# Designing an antibody against a Limimaricola HPt domain-containing protein

A lone phenylalanine stands out in a largely helical site on the target, an HPt domain-containing protein from Limimaricola. Around it lie small residues, aliphatic side chains and several arginines.

Target sequence, possibly one domain of the protein: MMCPQTSPAPHALALRLPVPVPSPEALLRVRLLCVLGDARGPGGAPPAELSVRLSRLEAHLRACAFGRLRADARGLRRLASRVGLSEMARVAASVEACAVSGDAAALGATVARLGRCGTGALQALRRSG

Starting antibody Fv: VH: QVQLQESGPGLVKPSETLSLTCTVSGFSVSSNIWHWVRQAPGKGLEWLGVIMGSANTSYNTPFTSRLTISVDTSKNQFSLKLSSVTAADTAVYYCARMIDNYPSHWGQGTLVTVSS VL: EIVLTQSPDFQSVTPKEKVTITCRASQSVDGFLHWYQQKPDQSPKLLIKHASTLQSGIPSRFSGSGSGTDFTLTINSLEAEDAATYYCQQWFDSPMTFGQGTKLEIK

Predicted starting complex, target first:
Amino acid sequence: MMCPQTSPAPHALALRLPVPVPSPEALLRVRLLCVLGDARGPGGAPPAELSVRLSRLEAHLRACAFGRLRADARGLRRLASRVGLSEMARVAASVEACAVSGDAAALGATVARLGRCGTGALQALRRSG
Amino acid sequence: QVQLQESGPGLVKPSETLSLTCTVSGFSVSSNIWHWVRQAPGKGLEWLGVIMGSANTSYNTPFTSRLTISVDTSKNQFSLKLSSVTAADTAVYYCARMIDNYPSHWGQGTLVTVSS
Amino acid sequence: EIVLTQSPDFQSVTPKEKVTITCRASQSVDGFLHWYQQKPDQSPKLLIKHASTLQSGIPSRFSGSGSGTDFTLTINSLEAEDAATYYCQQWFDSPMTFGQGTKLEIK
């Protein structure tokens, strides 16, 4: 489980670190999937799906819509894995695990980190564009 | 072993405030997600609201103006206050712990009757 | 708000028979649909989580299936102890909601 309730100090420190910049290879893969037309998952092309799911995370947390939150995190994890955004995939898996365990503090922290990972990826895609 | 136990007055007068407490053993109240659910006699289950941690709450729409859920970490308890009650608020009230999008641990329930 | 509608509301059943209870959601709940059993004067007890996963300690005659909006609870050989009211429940979205219940009695 990516969200252990019994070791908060190392987990908490990792969640405060800056997120890594996506690799050029991952950004290229996202662009190629959009061009080739194989990018369409349930939420659309990868940049669009990323944007939509990220925009809902904080609102779902505030509304305690944990099923919707978990589904969006799952979608982000699958998308990130497909395109090689490894840190985003790892953090999204942590959001899913924290929603299962019901650890409120860890859930909030992992949602915030996932938001930063996603924002960074979207910004990098726009700049290299 | 997890145990949740509801407590409070079994009779409340109309227009007054219904106040219940759930005492928790086996888990820290401040690190978990807690619900109140009620069931009117002979009727189905109705979700009232949730508290996450010590202060983050979400209430079912009909109750947003009358319901307060709170935590007392020193006593390891969480509580429900429902103001301006009527006979329609007569029900068995359950507290519950939430895991994985479902209530996993339920108290035994306490009947509250709203009557003059 | 996601409304869960169960069918039937009530069923009188002969022991050893197969029982099927359905739950329809007014909009998709993905796989976040759970089933509870409630006997008189008792708290609800979880039977099936996430549509199809049997809770530990629940007899294998209980099973669940479905996703999205249409879900089914099945009891493959009804026993006398299964006389109870059954509820489906979702918390895919807030508010959490329950179906209206299905009461099973033994003939």

All structures and binding outcomes here are predictions, with no measurements behind them. Residues are numbered sequentially along each chain, not by an antibody scheme.

At the start, heavy-chain Ile33 and Met52 and light-chain Trp91 surround target Phe66. Heavy-chain Asp100 pairs with target Arg70, while light-chain Asp93 and Asp30 pair with target Arg68 and Arg74, respectively. Each design adds one mutation to the running best, and the mutation is kept only if the prediction improves.

## 1. Heavy-chain N101D

Q: What happens when N101D turns a CDR-H3 amide into an acid?

A: The design comes out far behind the start in the prediction. Heavy-chain Asn101 only grazes target Phe66, Gly67 and Arg70, and the mutant cannot be placed reliably. A second negative charge beside heavy-chain Asp100 may be unfavorable.

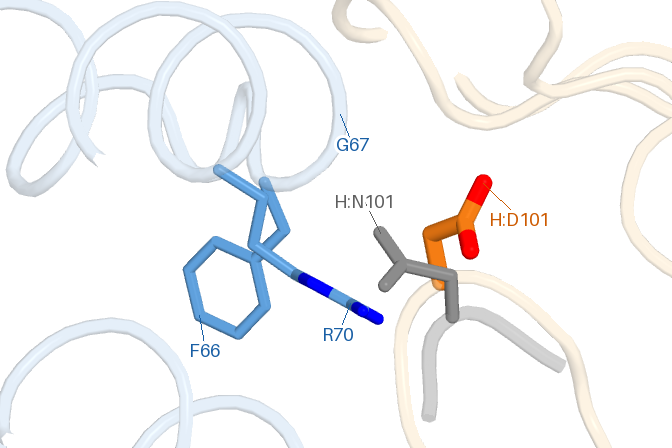
Heavy-chain N101D near target Phe66, Gly67 and Arg70, with the old side chain gray, the new one orange and target residues blue. Only one of the repeated predictions is pictured each time, with dashes for its possible hydrogen bonds; some don't hold up in repeat predictions, and the text doesn't count them.

## 2. Light-chain F32H

Q: How does F32H, a change of ring in CDR-L1, fare?

A: It is predicted to bind more weakly. Light-chain Phe32 rests against target Gly67 and Arg70, whereas histidine keeps only the arginine contact. The larger, nonpolar ring probably covers the glycine's exposed backbone better.

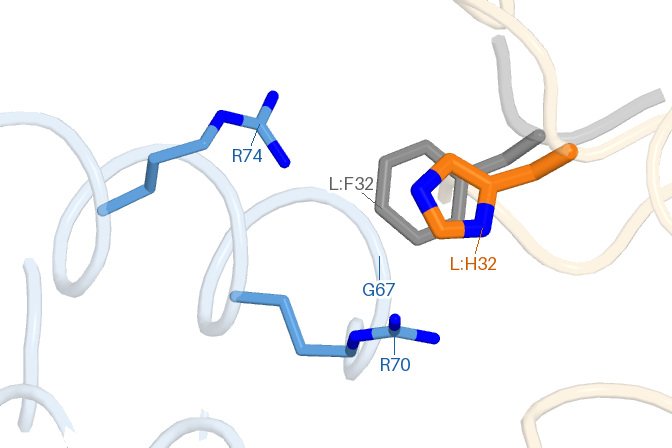
Light-chain F32H with target Gly67, Arg70 and Arg74.

## 3. Light-chain S94W

Q: What follows when S94W puts a large aromatic group in CDR-L3?

A: Predicted binding weakens. Light-chain Ser94 hydrogen-bonds to the backbone of target Ala63. Tryptophan lacks the hydroxyl and may crowd this spot, though its modelled position is too uncertain to tell.

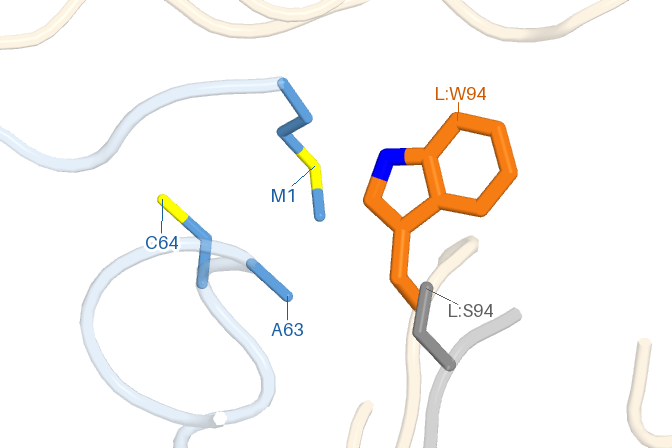
Light-chain S94W with target Met1, Ala63 and Cys64.

## 4. Light-chain W91K

Q: W91K trades a CDR-L3 ring for a flexible, positive side chain. What is the effect?

A: Binding is predicted to be far weaker. Light-chain Trp91 lies against target Cys64 and Phe66 and hydrogen-bonds to the target backbone at Cys64 and Gly67. No dependable structure emerges with lysine, whose charge may be costly to bury beside this nonpolar patch.

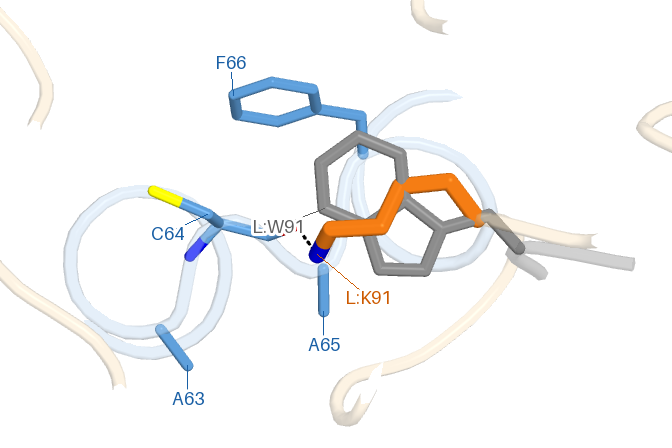
Light-chain W91K with target Ala63, Cys64, Ala65 and Phe66.

## 5. Heavy-chain D100N

Q: What does D100N do, keeping the shape of a CDR-H3 residue while removing its charge?

A: It puts the design behind in the prediction. Heavy-chain Asp100 forms a salt bridge with target Arg70 and meets target Val100 through packing and a backbone hydrogen bond. The mutant's contacts are uncertain, but a neutral amide cannot form that bridge, which likely explains the loss.

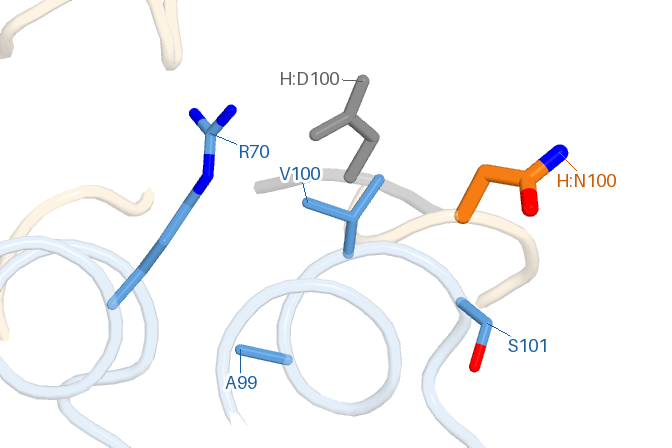
Heavy-chain D100N with target Arg70, Ala99, Val100 and Ser101.

## 6. Light-chain D30G

Q: How does the design respond when D30G removes an acidic side chain from CDR-L1?

A: The prediction is about level, so aspartate stays. The salt bridge from light-chain Asp30 to target Arg74 disappears, and glycine makes no lasting contact. This bridge seems to add little, perhaps because water competes for both charges.

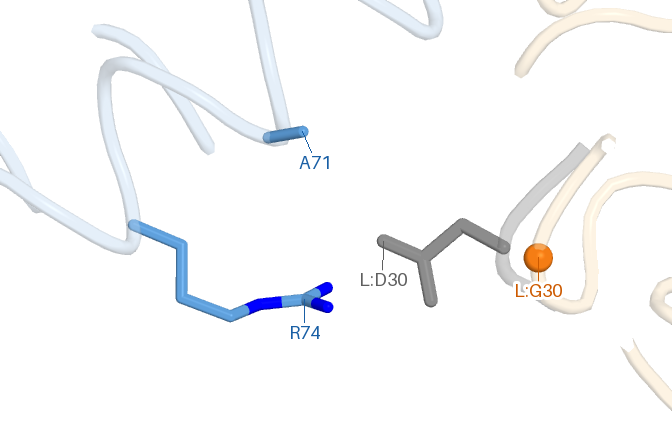
Light-chain D30G with target Ala71 and Arg74.

## 7. Heavy-chain D100M

Q: What if D100M places a nonpolar side chain in CDR-H3?

A: This design falls far behind in the prediction and has no reliable binding geometry. Methionine cannot reproduce the aspartate's pairing with target Arg70. Asparagine's smaller loss suggests that polarity partly substitutes for charge here.

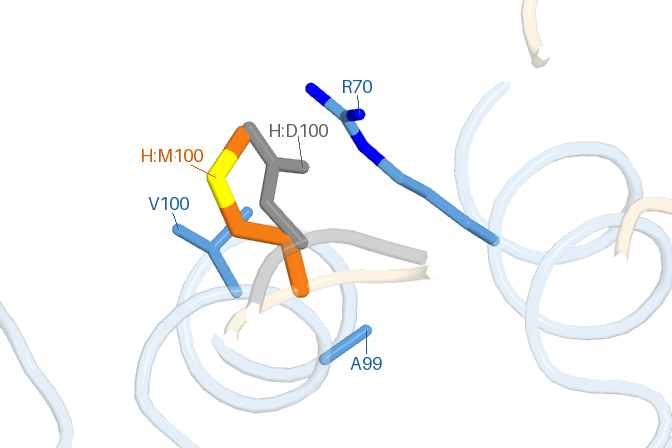
Heavy-chain D100M with target Arg70, Ala99 and Val100.

## 8. Heavy-chain N56R

Q: N56R gives CDR-H2 a longer, positive side chain. How does it compare?

A: It is predicted to bind more tightly and becomes the running best. Heavy-chain Asn56 has no consistent target contact, while arginine just reaches target Leu61, Arg62 and Cys64. Its length may help, although such light contacts hardly explain the gain.

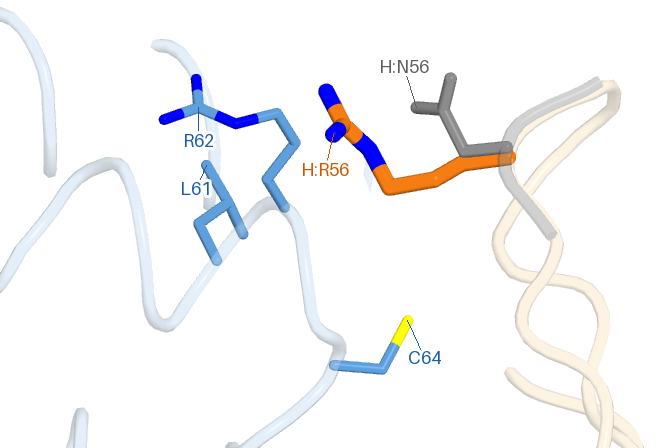
Heavy-chain N56R with target Leu61, Arg62 and Cys64.

## 9. Light-chain F92Q

Q: What comes of F92Q, which replaces a CDR-L3 ring with an amide?

A: The prediction puts it far behind the running best. Like phenylalanine, glutamine sits against target Gly67 and Arg68 and makes backbone hydrogen bonds to both. Light-chain Asp30 loses its bridge to target Arg74, but that mattered little in design 6. The contacts leave this large drop unexplained.

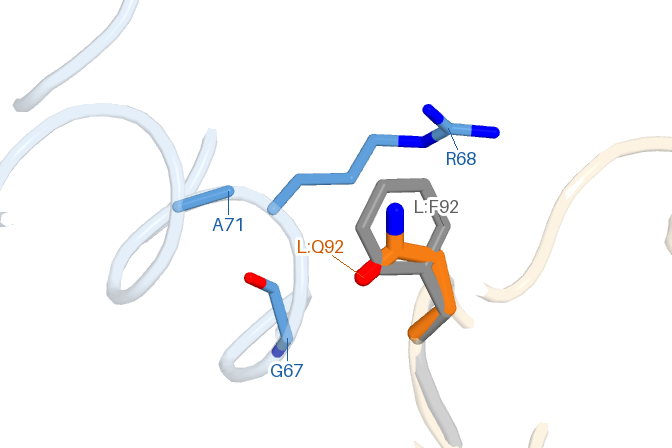
Light-chain F92Q with target Gly67, Arg68 and Ala71.

## 10. Heavy-chain S31R

Q: What happens when S31R brings arginine into CDR-H1?

A: The design comes out ahead in the prediction, and S31R joins N56R in the running best. Heavy-chain Ser31 only brushes target Gly102 and Asp103. Arginine forms a salt bridge with target Asp103 and a backbone hydrogen bond with target Ala104, suggesting that its reach and charge suit this loop. Heavy-chain Arg56 also settles against target Cys64.

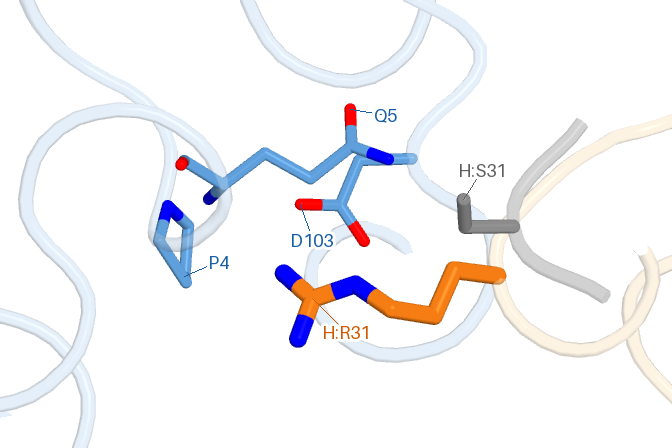
Heavy-chain S31R with target Pro4, Gln5 and Asp103.

## 11. Heavy-chain N101D

Q: How does N101D in CDR-H3 fare with both new arginines present?

A: Weaker binding is predicted. Heavy-chain Asn101 now leans on target Arg70 and hydrogen-bonds to it. Aspartate makes a salt bridge instead, while heavy-chain Arg56 loses its packing against target Cys64. The new bridge may not repay the cost of drawing adjacent acids out of water.

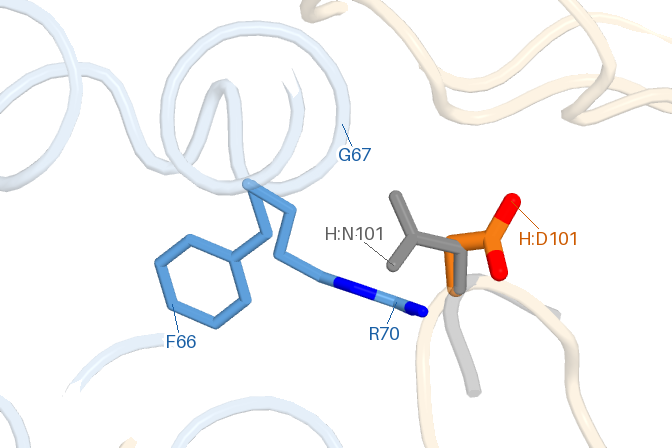
Heavy-chain N101D with target Phe66, Gly67 and Arg70.

## 12. Light-chain D30E

Q: What is the effect of lengthening the CDR-L1 acid with D30E?

A: Predicted binding hardly changes, and the mutation is not kept. Glutamate forms the same salt bridge with target Arg74 as aspartate, so the extra carbon appears to be tolerated.

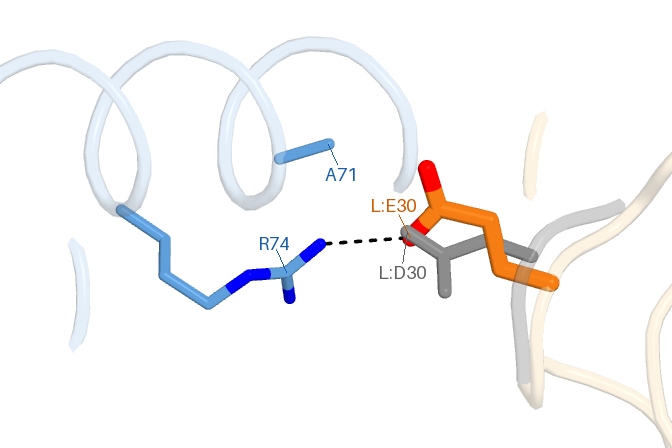
Light-chain D30E with target Ala71 and Arg74.

## 13. Light-chain D30R

Q: And if D30R reverses that charge?

A: The prediction is again roughly even, leaving the running best unchanged. Arginine gives up the bridge to target Arg74 and only skims target Ala71. Together with glycine and glutamate, it suggests that this position has little charge preference.

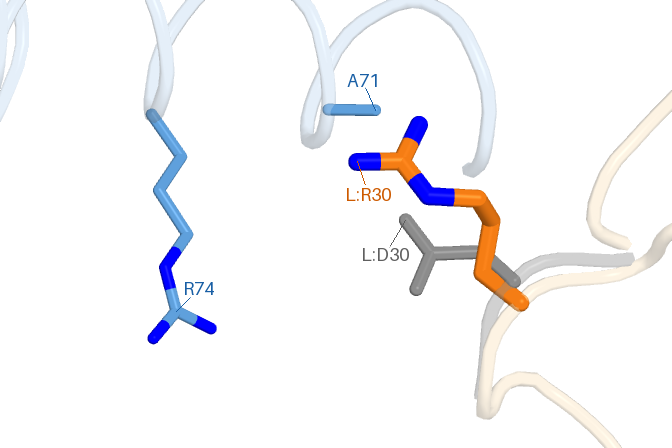
Light-chain D30R with target Ala71 and Arg74.

## 14. Light-chain G31S

Q: G31S adds a small polar side chain to CDR-L1. What follows?

A: The design roughly ties in the prediction and is set aside. Neither glycine nor serine holds a contact with the target, so the hydroxyl apparently has no partner there.

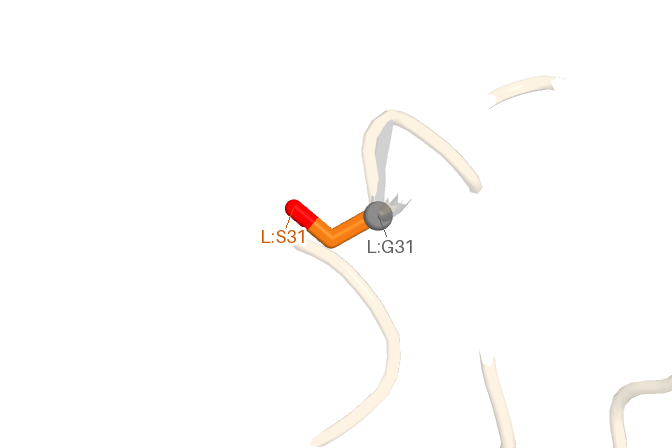
Light-chain G31S, with no target residue near enough to draw.

## 15. Heavy-chain R97N

Q: What does R97N do at the base of CDR-H3?

A: It leaves the design behind in the prediction. Heavy-chain Arg97 makes only glancing contact with target Ser101, and asparagine makes none that persists. That difference explains little, but arginine might support the loop's shape.

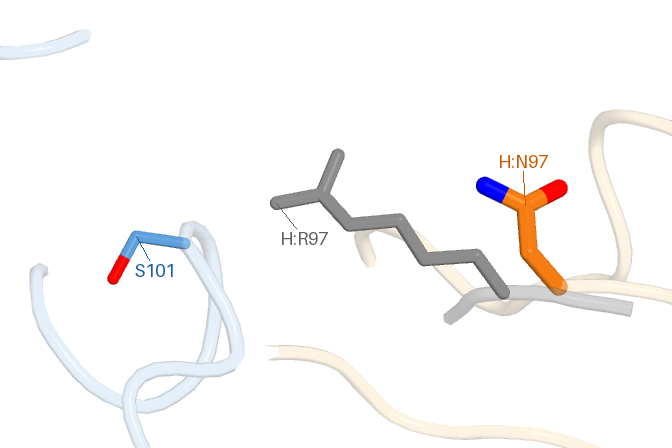
Heavy-chain R97N with target Ser101.

## 16. Heavy-chain M52A

Q: How does shortening a nonpolar CDR-H2 side chain with M52A turn out?

A: Predicted binding is about the same, and methionine stays. Heavy-chain Met52 touches target Leu61, Phe66 and Ala104, while alanine retains only Phe66. Light-chain Trp91 also loses its backbone hydrogen bond to target Gly67. These contacts seem dispensable in this design.

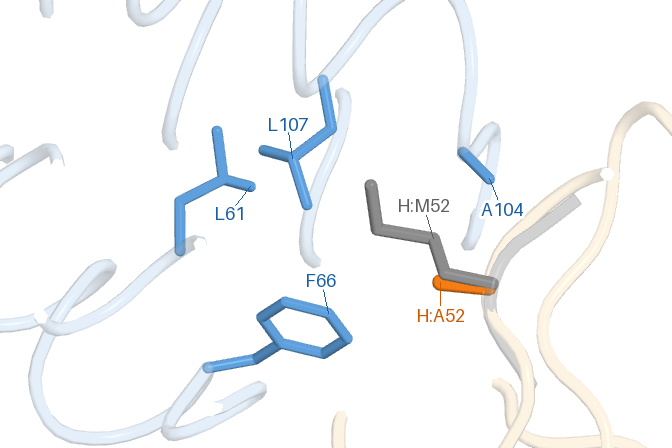
Heavy-chain M52A with target Leu61, Phe66, Ala104 and Leu107.

## 17. Light-chain W91S

Q: What happens when W91S replaces the CDR-L3 tryptophan with a small, neutral residue?

A: Tighter binding is predicted, and the mutation is kept. Serine retains the backbone hydrogen bond with target Gly67 but loses tryptophan's other contacts, with target Cys64 and Phe66. Those losses do not explain a gain. Given the lysine result, one possibility is that less bulk eases the fit, provided no positive charge is introduced.

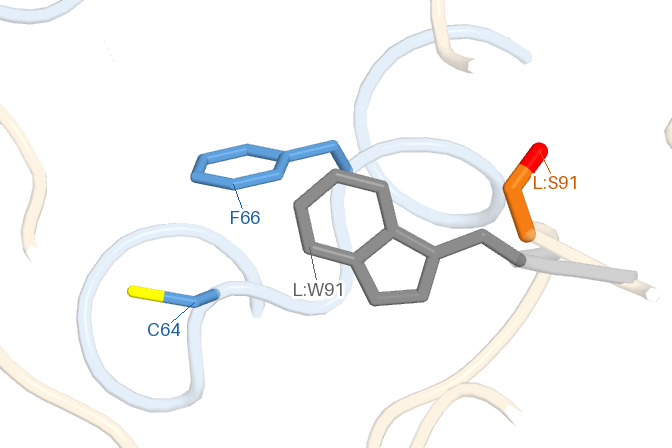
Light-chain W91S with target Cys64 and Phe66.

## The resulting design

The best design carries heavy-chain S31R and N56R and light-chain W91S. It comes out far ahead of the start in the prediction, with a confidently modelled interface.

Final sequence: VH: QVQLQESGPGLVKPSETLSLTCTVSGFSVSRNIWHWVRQAPGKGLEWLGVIMGSARTSYNTPFTSRLTISVDTSKNQFSLKLSSVTAADTAVYYCARMIDNYPSHWGQGTLVTVSS VL: EIVLTQSPDFQSVTPKEKVTITCRASQSVDGFLHWYQQKPDQSPKLLIKHASTLQSGIPSRFSGSGSGTDFTLTINSLEAEDAATYYCQQSFDSPMTFGQGTKLEIK

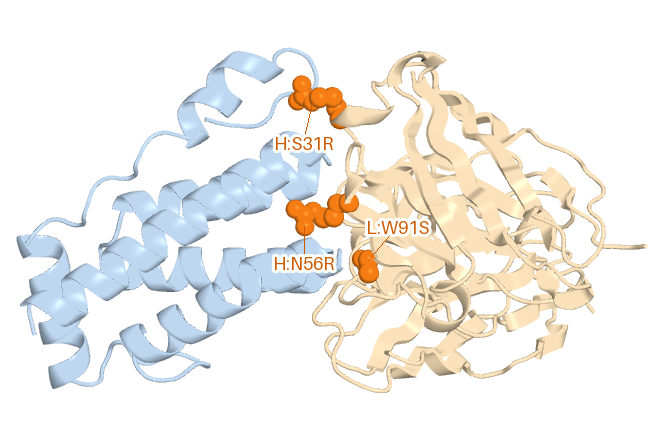
The final complex, with the target pale blue, the binder pale orange and side chains that differ from the start as orange spheres.

## What this target wants

The predictions favor nonpolar cover for target Phe66, supplied by heavy-chain Ile33, Met52 and Met98, although position 52 tolerates alanine. They also favor phenylalanines at light-chain 32 and 92, beside target Gly67, and serines at light-chain 91 and 94, where the binder hydrogen-bonds to the target backbone.

Charge is favored at particular places: aspartate at heavy-chain 100 for target Arg70, and arginine at heavy-chain 31 for target Asp103. Arginine is also preferred at heavy-chain 56, where it lies along target Leu61, Arg62 and Cys64, and at heavy-chain 97. Light-chain 30 and 31 tolerate the substitutions tried.

For predicted binding, avoid removing the acid at heavy-chain 100, adding one at heavy-chain 101, or replacing either light-chain phenylalanine with a polar residue. Lysine at light-chain 91 and tryptophan at light-chain 94 are likewise disfavored.